# Editing a nanobody against a DUF5615 protein

The target was a DUF5615 domain-containing protein from Mucilaginibacter.

Target sequence: MKFLIDAQISPLLCDILKQKGYDTKHVRELMIGTLTSDSIIMDSADQENRVMITKDYDFYYAHFMYKKPSKLLLITLGNTKNRILFDSIRDNIALIESLFENYDFLELNSEGVVIREI

Starting nanobody, numbered sequentially along the chain: QVQLVESGGGLVQAGGSLRLSCAASRSNISNAILGWYRQAPGKQRELVADILPSGIARYADSVKGRFTIARDNAKNTAYLQMNSLKPEDTAVYYCNALRSSGDVRSLWGQGTQVTVSS

Computed backbone of the complex, before any changes:
Amino acid sequence: MKFLIDAQISPLLCDILKQKGYDTKHVRELMIGTLTSDSIIMDSADQENRVMITKDYDFYYAHFMYKKPSKLLLITLGNTKNRILFDSIRDNIALIESLFENYDFLELNSEGVVIREI
Amino acid sequence: QVQLVESGGGLVQAGGSLRLSCAASRSNISNAILGWYRQAPGKQRELVADILPSGIARYADSVKGRFTIARDNAKNTAYLQMNSLKPEDTAVYYCNALRSSGDVRSLWGQGTQVTVSS
Repeated sequence: MKFLIDAQISPLLCDILKQKGYDTKHVRELMIGTLTSDSIIMDSADQENRVMITKDYDFYYAHFMYKKPSKLLLITLGNTKNRILFDSIRDNIALIESLFENYDFLELNSEGVVIREI
Repeated sequence: QVQLVESGGGLVQAGGSLRLSCAASRSNISNAILGWYRQAPGKQRELVADILPSGIARYADSVKGRFTIARDNAKNTAYLQMNSLKPEDTAVYYCNALRSSGDVRSLWGQGTQVTVSS
């Protein structure tokens, strides 16, 4: 399973997922400077069959309307410390991987994993 | 603290109708993505319908043509009109609001029981 981590999420999550055997990139590996359009980021994720991991609500809208990115994990833990996010990913990544076999859109919140696909 | 409160559940005969309401307190949800989920005993919580701030809605195949999700931004409220109810619609129904920002972005209600008797 492959991931693309959005700019607003620490690159350390990328290292955690790599240590668990997942092919993971951070958006900073795709960018020059601070600005790469959301369309380019989503295209990169979809071309490489990566689940996009983001906190950005605008990707919910894009997936809802256009199925782009085609696979989306939305983080809604708010402004939590990185360790809380990392522990939540560690605790839930096996379930997340299993659910992405049949679903395209998941949310990770403080209570666990929510299927956002209709 | 922002809270969502569901109401309108109850016991109804098959073929009947119910209207669920979800009122938000202490925060405006007019810019939130609103959703209704349901959970039967021993089953995973499933998305029934969601609606964008724009008013564009999606429905699970099992409820299309029978259920209508709506939002009333003036009343800070979401609705689920449920018509032609079937015993398989029996579940606890949960309202969800997904906000674009804030410390707690994914808000859940406590649930309201819907029981459809044959």

Nothing here was measured: every structure and every effect on binding is a computed prediction.

## Trial 1

A57T in CDR2 came with R99K and D103S in CDR3. The old residues only grazed the target: A57 at F64, R99 at Y57, and D103 along the L77–N79 loop.

This variant was predicted to leave the binder less able to bind, so the starting design remained the template. S103 hydrogen-bonded to target N79, while T57 and K99 contributed little contact. Binder L98 traded target T76 and R116 for L74, a rearrangement that may have outweighed the new bond.

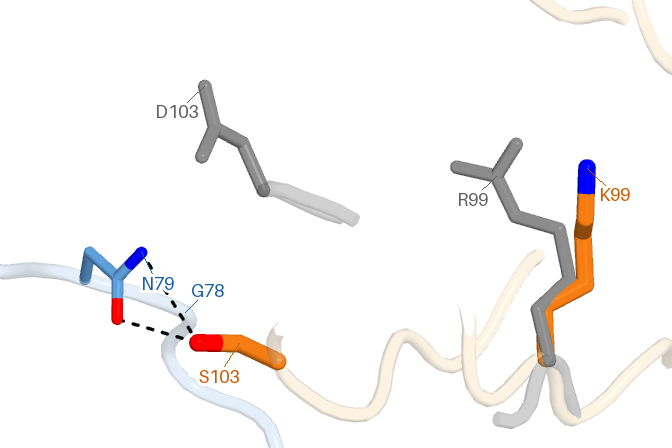
D103S and R99K near target G78 and N79, with the old binder laid onto the new pose (old side chains gray, new ones orange, target residues blue). These views use one predicted model apiece and draw its polar contacts as dashes; the text goes by what most predictions agree on, which may be fewer bonds.

## Trial 2

L98Y replaced a CDR3 leucine nestled among target Y57, Y60, T76 and R116.

The variant showed far poorer predicted binding and was dropped. It could not be placed reliably on the target. Perhaps the surrounding loop, as it then stood, could not accommodate the larger ring.

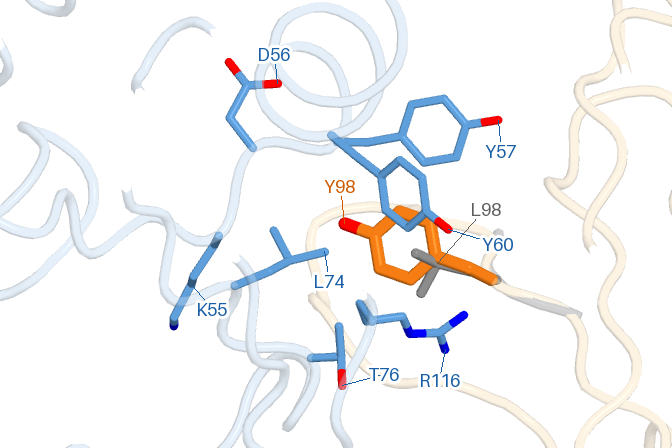
L98Y laid onto the template's pose, among target K55, Y57, Y60, L74, T76 and R116.

## Trial 3

S100K lengthened a CDR3 residue that rested against target Y57.

In the prediction, this variant behaved as an improved binder, and it became the template. K100 still lay against Y57, so the contacts alone did not explain the gain. Lysine's long chain may have covered the ring better, with its positive tip attracted to nearby target D58.

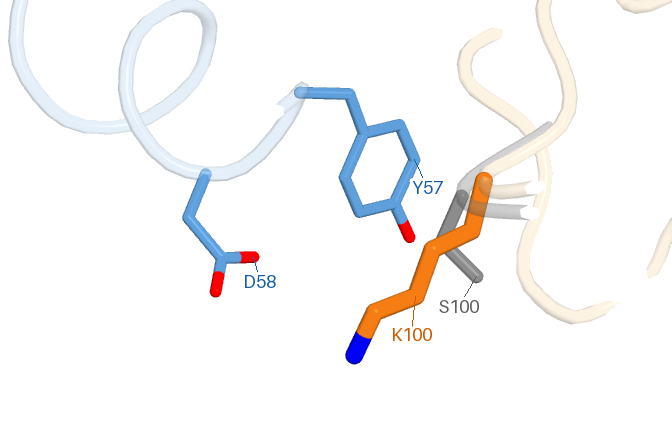
S100K beside target Y57 and D58.

## Trial 4

K100R, R105D and S106H all fell in CDR3. K100 lay on target Y57, R105 touched T76 and hydrogen-bonded to the backbone of K55 and I75, and S106 hydrogen-bonded to E107 and R116.

Set against the template, predicted affinity came out far behind, and the edits were discarded. No dependable complex emerged. Aspartate could not have replaced arginine as a donor to backbone carbonyls, and histidine may have crowded the serine's site, but neither was tested alone.

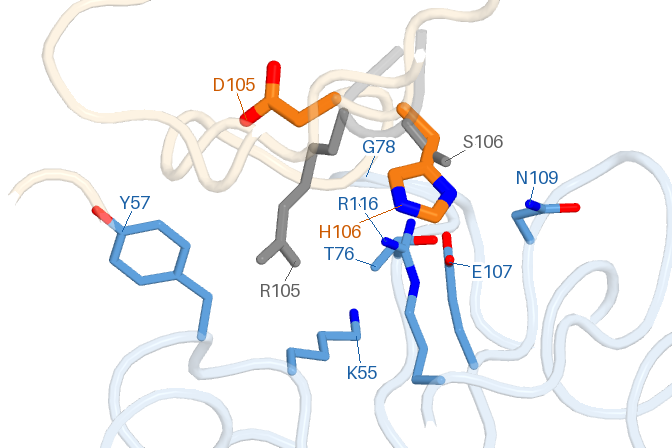
S106H and R105D laid onto the template's pose, near target K55, T76, E107 and R116.

## Trial 5

D50Y and P53V altered CDR2. D50 hydrogen-bonded to target Y60 and leaned on F64, whereas P53 only brushed Y57.

With these edits in the sequence, expected affinity was much lower, and the template stood. The binder's position became uncertain. Replacing a short hydrogen-bond acceptor with a bulky ring was a plausible cause, although losing the proline could also have reshaped the loop.

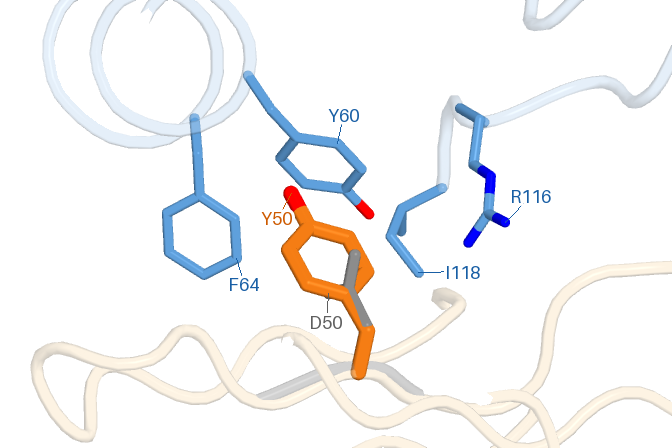
D50Y laid onto the template's pose, near target Y60, F64, R116 and I118.

## Trial 6

I56K put a charge in CDR2, where isoleucine sat against target F64 and M65.

With this edit, the binder was predicted to bind about equally well, so the template was unchanged. K56 kept both contacts, though binder S106 lost its hydrogen bond to target R116. Lysine's hydrocarbon stem probably stood in for isoleucine while its charge reached solvent.

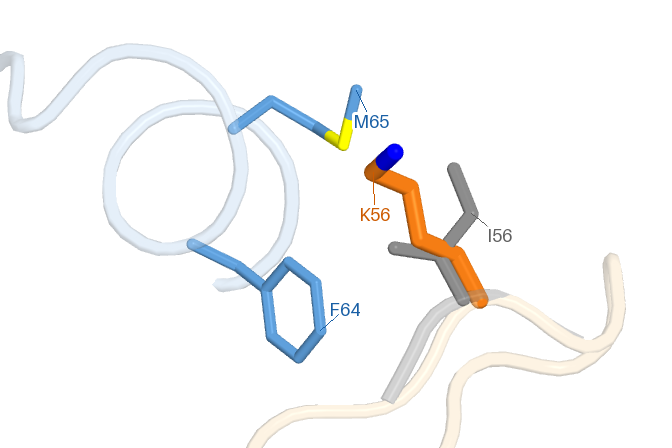
I56K against target F64 and M65.

## Trial 7

L52N in CDR2 was combined with K100P and R105G in CDR3. L52 had covered target Y61, F64 and M65, K100 had lain on Y57, and R105 had engaged K55, I75 and T76.

The variant was thought to leave the binder far less able to bind, and was set aside. The binder shifted on the target: N52 kept only F64, P100 met Y61, and G105 merely skimmed Y57. Despite a new salt bridge from binder R45 to target E111, the hydrogen bonds from binder N31 to Y57 and D50 to Y60 disappeared. Shortening these side chains together probably loosened the hold on the target's aromatic helix.

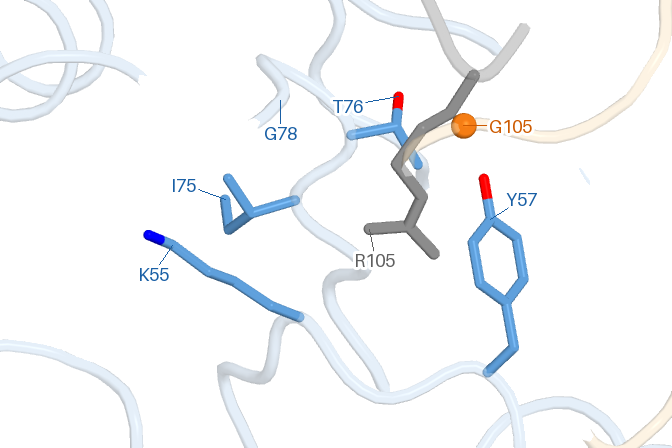
R105G near target K55, Y57, I75, T76 and G78.

## Trial 8

L98Y returned, this time with V104P, also in CDR3. In the template, L98 touched target Y60, T76 and R116, while V104 made no lasting contact.

The variant showed better predicted binding and became the template. Y98 lay among target Y57, Y60, L74 and T76 and hydrogen-bonded to the K55 backbone. P104 rested on K55 and formed a backbone-to-backbone hydrogen bond with G78. Binder K100 gained a salt bridge to target D58, and framework Y37 and Q44 gained packing against R116 and I115, respectively, while binder R105 gave up its earlier contacts.

The contrast with trial 2 suggested that tyrosine's value depended on its neighbors. P104, the inherited K100, or both may have let the loop settle around it.

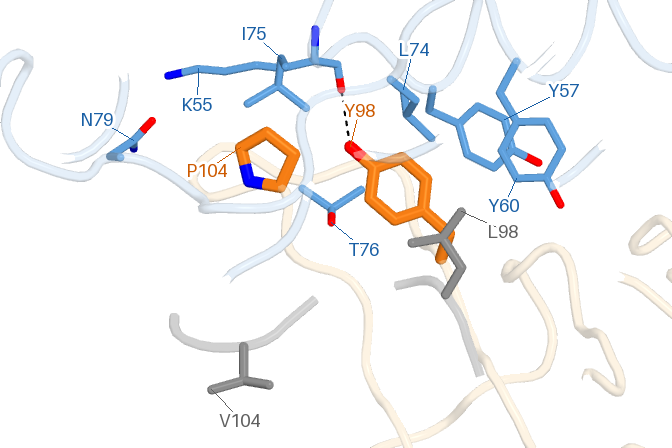
L98Y and V104P near target K55, Y57, Y60, L74, T76 and N79.

## Trial 9

N28T changed a CDR1 residue with no persistent target contact.

The variant was modelled as a binder equivalent to the template and was not adopted. T28 also stayed clear of the target, which likely explained the indifference.

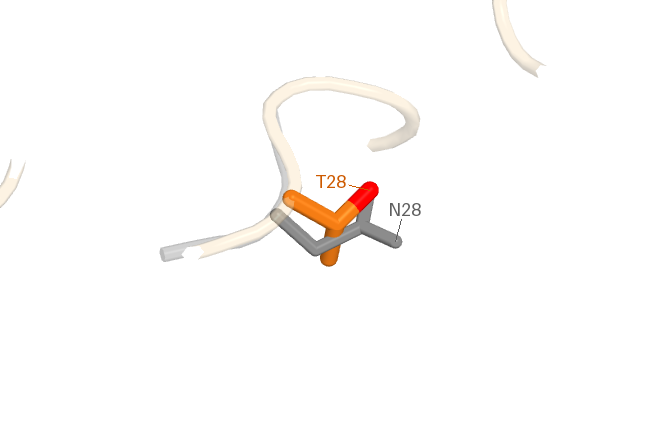
N28T, with no target residue close enough to draw.

## Trial 10

R99M removed a positive charge from CDR3, at a position just within reach of target Y57.

Predicted affinity came out about even with the template, which was retained. M99 made the same marginal contact, suggesting that the charge here mattered little.

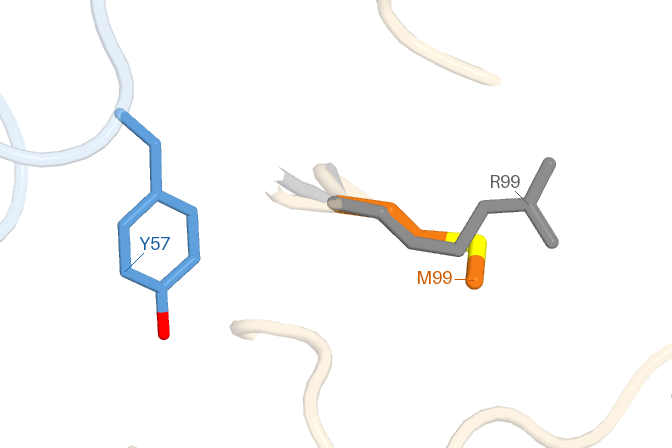
R99M near target Y57.

## Trial 11

I56D in CDR2 was paired with the CDR3 reversion Y98L. I56 touched target M65, while Y98 bonded to the K55 backbone amid Y57, Y60, L74 and T76.

Once these edits were in place, computed affinity was lower, so neither was kept. D56 touched F64 and M65, but L98 lacked the K55 bond and the L74 contact. Binder Q44, R105 and S106 also lost packing against target I115, L77 and T76, respectively. This fitted a useful role for tyrosine in this loop, although an aspartate beside hydrophobic residues could also have been costly.

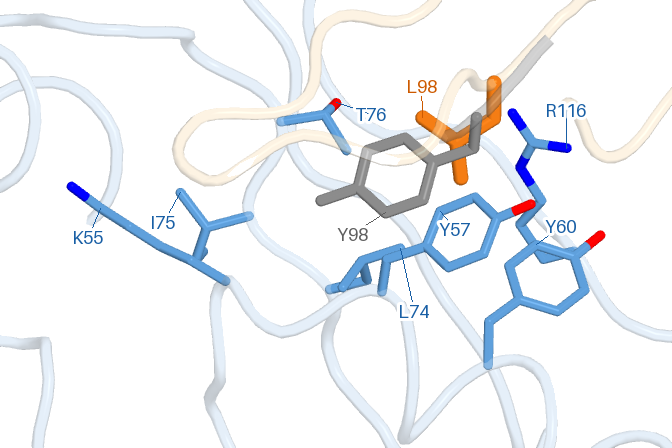
Y98L among target K55, Y57, Y60, L74 and T76.

## Trial 12

R58H in CDR2 came with G102H and S106V in CDR3. Binder R58 lay on target F64 and I118, near the like-charged K67. G102 made a backbone hydrogen bond to target N79, and S106 touched T76 and bonded to E107 and R116.

With these edits, the binder was expected to bind much worse, and the template stayed. No trustworthy arrangement was found. Valine lacks serine's hydroxyl and histidine lacks arginine's reach, so any relief from the K67 repulsion was probably outweighed.

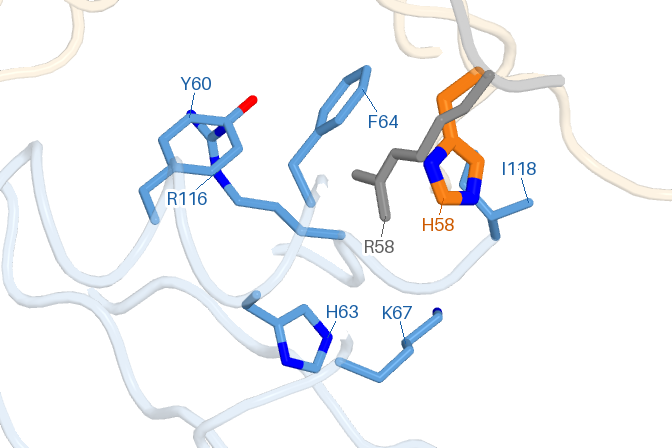
R58H laid onto the template's pose, near target F64, K67 and I118.

## Trial 13

D50R reversed the charge of the CDR2 aspartate that bonded to target Y60 and touched F64.

This lone edit was predicted to leave the binder far less able to bind, and was rejected. The complex could not be modelled convincingly. Arginine probably could neither fit the space nor accept Y60's hydrogen bond, and it would have brought positive charge near target R116.

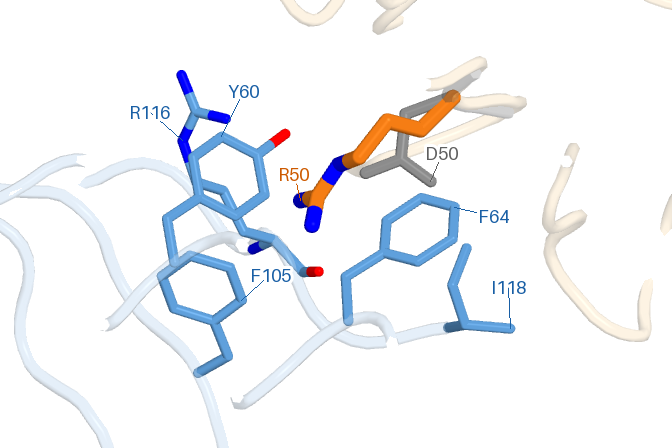
D50R laid onto the template's pose, near target Y60, F64 and R116.

## Trial 14

R58N, Y98S and P104A each shrank a side chain. In CDR2, R58 had rested on target F64 and I118. In CDR3, Y98 had filled the site between K55, Y57, Y60, L74 and T76, and P104 had engaged K55 and G78.

The variant showed far poorer predicted binding and was not carried forward. Its placement was unreliable. Removing so much contact surface at once was the likely cause, though the blame could not be divided.

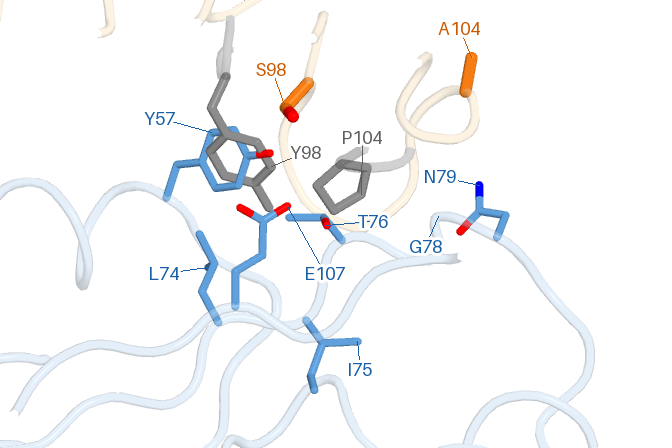
Y98S and P104A near target Y57, L74, T76, G78 and N79.

## Trial 15

D50F and D103L made two aspartates hydrophobic. D50 in CDR2 had bonded to target Y60 beside F64, and D103 in CDR3 had rested against N79 and bonded to its backbone.

The variant behaved as a severely compromised binder in the prediction, leaving the template in place. It found no well-defined position. Neither new side chain could hydrogen-bond, and the result was consistent with trials 5 and 13, where D50 also gave way to something larger.

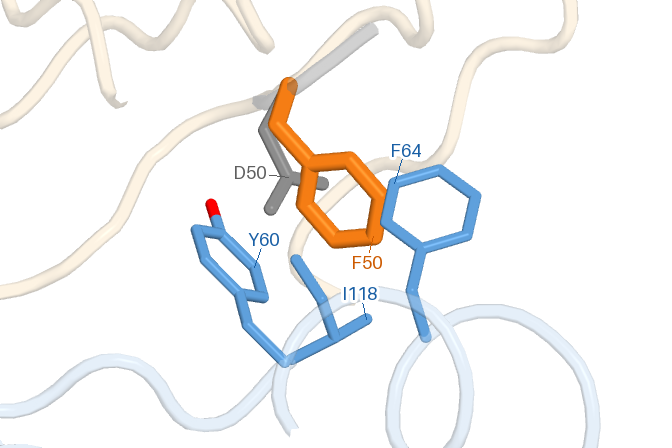
D50F laid onto the template's pose, near target Y60, F64 and I118.

## Trial 16

D50V, L52V and A57W all lay in CDR2. D50 had engaged target Y60 and F64, L52 had spanned Y61, F64 and M65, and A57 had only grazed F64.

Predicted affinity came out far behind the template's, and the edits were dropped. V50 kept F64 but lost the Y60 bond, V52 no longer reached M65, and W57 added no real contact. Framework W108 also lost target V114. Since valine is small, the result hinted that position 50 needed aspartate's polarity as well as its size, though the accompanying edits clouded that inference.

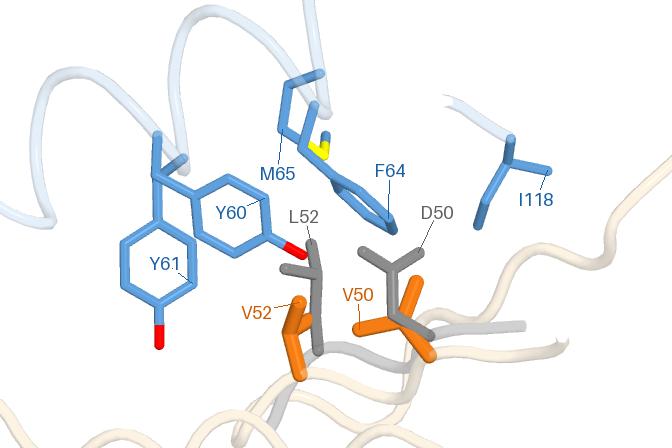
L52V and D50V near target Y60, Y61, F64 and M65.

## Trial 17

I56K in CDR2 was combined with G102Y and P104Y in CDR3. I56 touched target M65, G102 made a backbone hydrogen bond to N79, and P104 rested on K55 and bonded to the G78 backbone.

With these edits in the sequence, predicted affinity was higher, and the variant became the template. K56 touched F64 and M65. Both tyrosines preserved the backbone bonds, and Y104 covered G78 as well as K55. Binder D103 lost its hold on target N79, and S106 its bond to R116. Since I56K had been neutral on an earlier template, the tyrosines were the likelier source of the gain, perhaps through Y104's broader coverage, but neither was isolated.

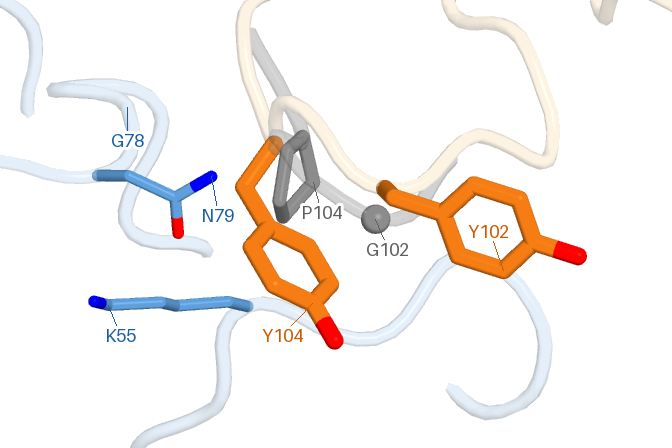
P104Y and G102Y beside target K55, G78 and N79.

## Trial 18

I33E in CDR1 came with P53Y in CDR2. I33 sat against the rings of target Y57 and Y60, and P53 lightly touched Y57.

With both edits, the binder was predicted to bind far worse, so the template was kept. No credible complex was obtained. Burying a carboxylate against aromatic rings was probably costly, and replacing the proline may have added to the damage.

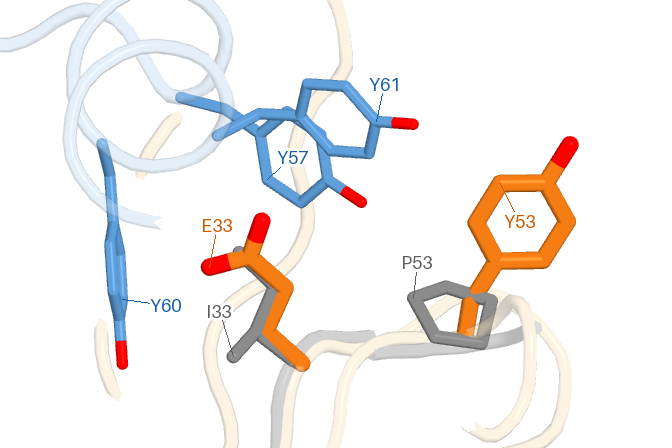
I33E and P53Y laid onto the template's pose, near target Y57, Y60 and Y61.

## Trial 19

N96E placed an acid at the base of CDR3, where asparagine hydrogen-bonded to target R116.

The variant was thought to leave the binder much less able to bind, and was discarded. E96 formed a salt bridge with R116 but also sat close to the negative target E107. Bonds from binder N31, R45 and Y102 to target Y57, E111 and N79, respectively, were lost. Repulsion and extra length probably disturbed more than the salt bridge repaid.

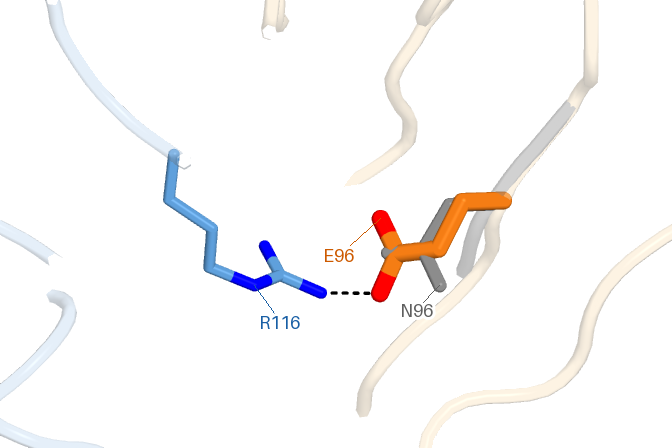
N96E beside target R116.

## The final design and what the target wants

The best design came from trial 17 and was predicted to bind far better than the starting nanobody. It carried I56K, L98Y, S100K, G102Y and V104Y.

Final sequence: QVQLVESGGGLVQAGGSLRLSCAASRSNISNAILGWYRQAPGKQRELVADILPSGKARYADSVKGRFTIARDNAKNTAYLQMNSLKPEDTAVYYCNAYRKSYDYRSLWGQGTQVTVSS

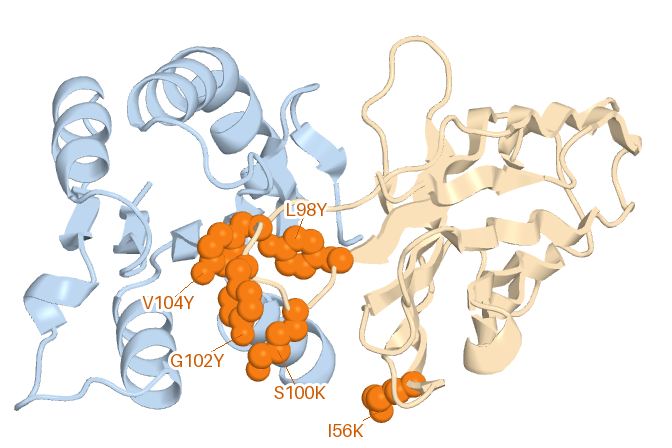
The final complex, with the target pale blue, the binder pale orange and side chains that differ from the start as orange spheres.

Along the target helix bearing Y57, Y60, Y61, F64 and M65, the predictions favored hydrophobic cover from binder I33 and L52, with a short hydrogen-bond acceptor, D50, facing Y60. Every variant that replaced D50 fared far worse. Long side chains also suited this surface: isoleucine or lysine at binder position 56, arginine at 58, and lysine at 100, within reach of target D58.

Around target K55 and the L74–N79 stretch, the predictions favored tyrosine at binder position 98, provided the surrounding loop suited it. The best design also had tyrosines at 102 and 104 that preserved backbone bonds to target N79 and G78.

Near target E107 and R116, they favored small, neutral hydrogen-bonding residues, binder N96 and S106. Framework Y37, Q44–L47 and W108 held target V114–R116, but were never edited.

The predictions argued against bulk or lost polarity at binder position 50, an acid at 96 and probably at 33, and shrinking several contact residues together. The edits tried alone at peripheral positions 28 and 99 made little difference.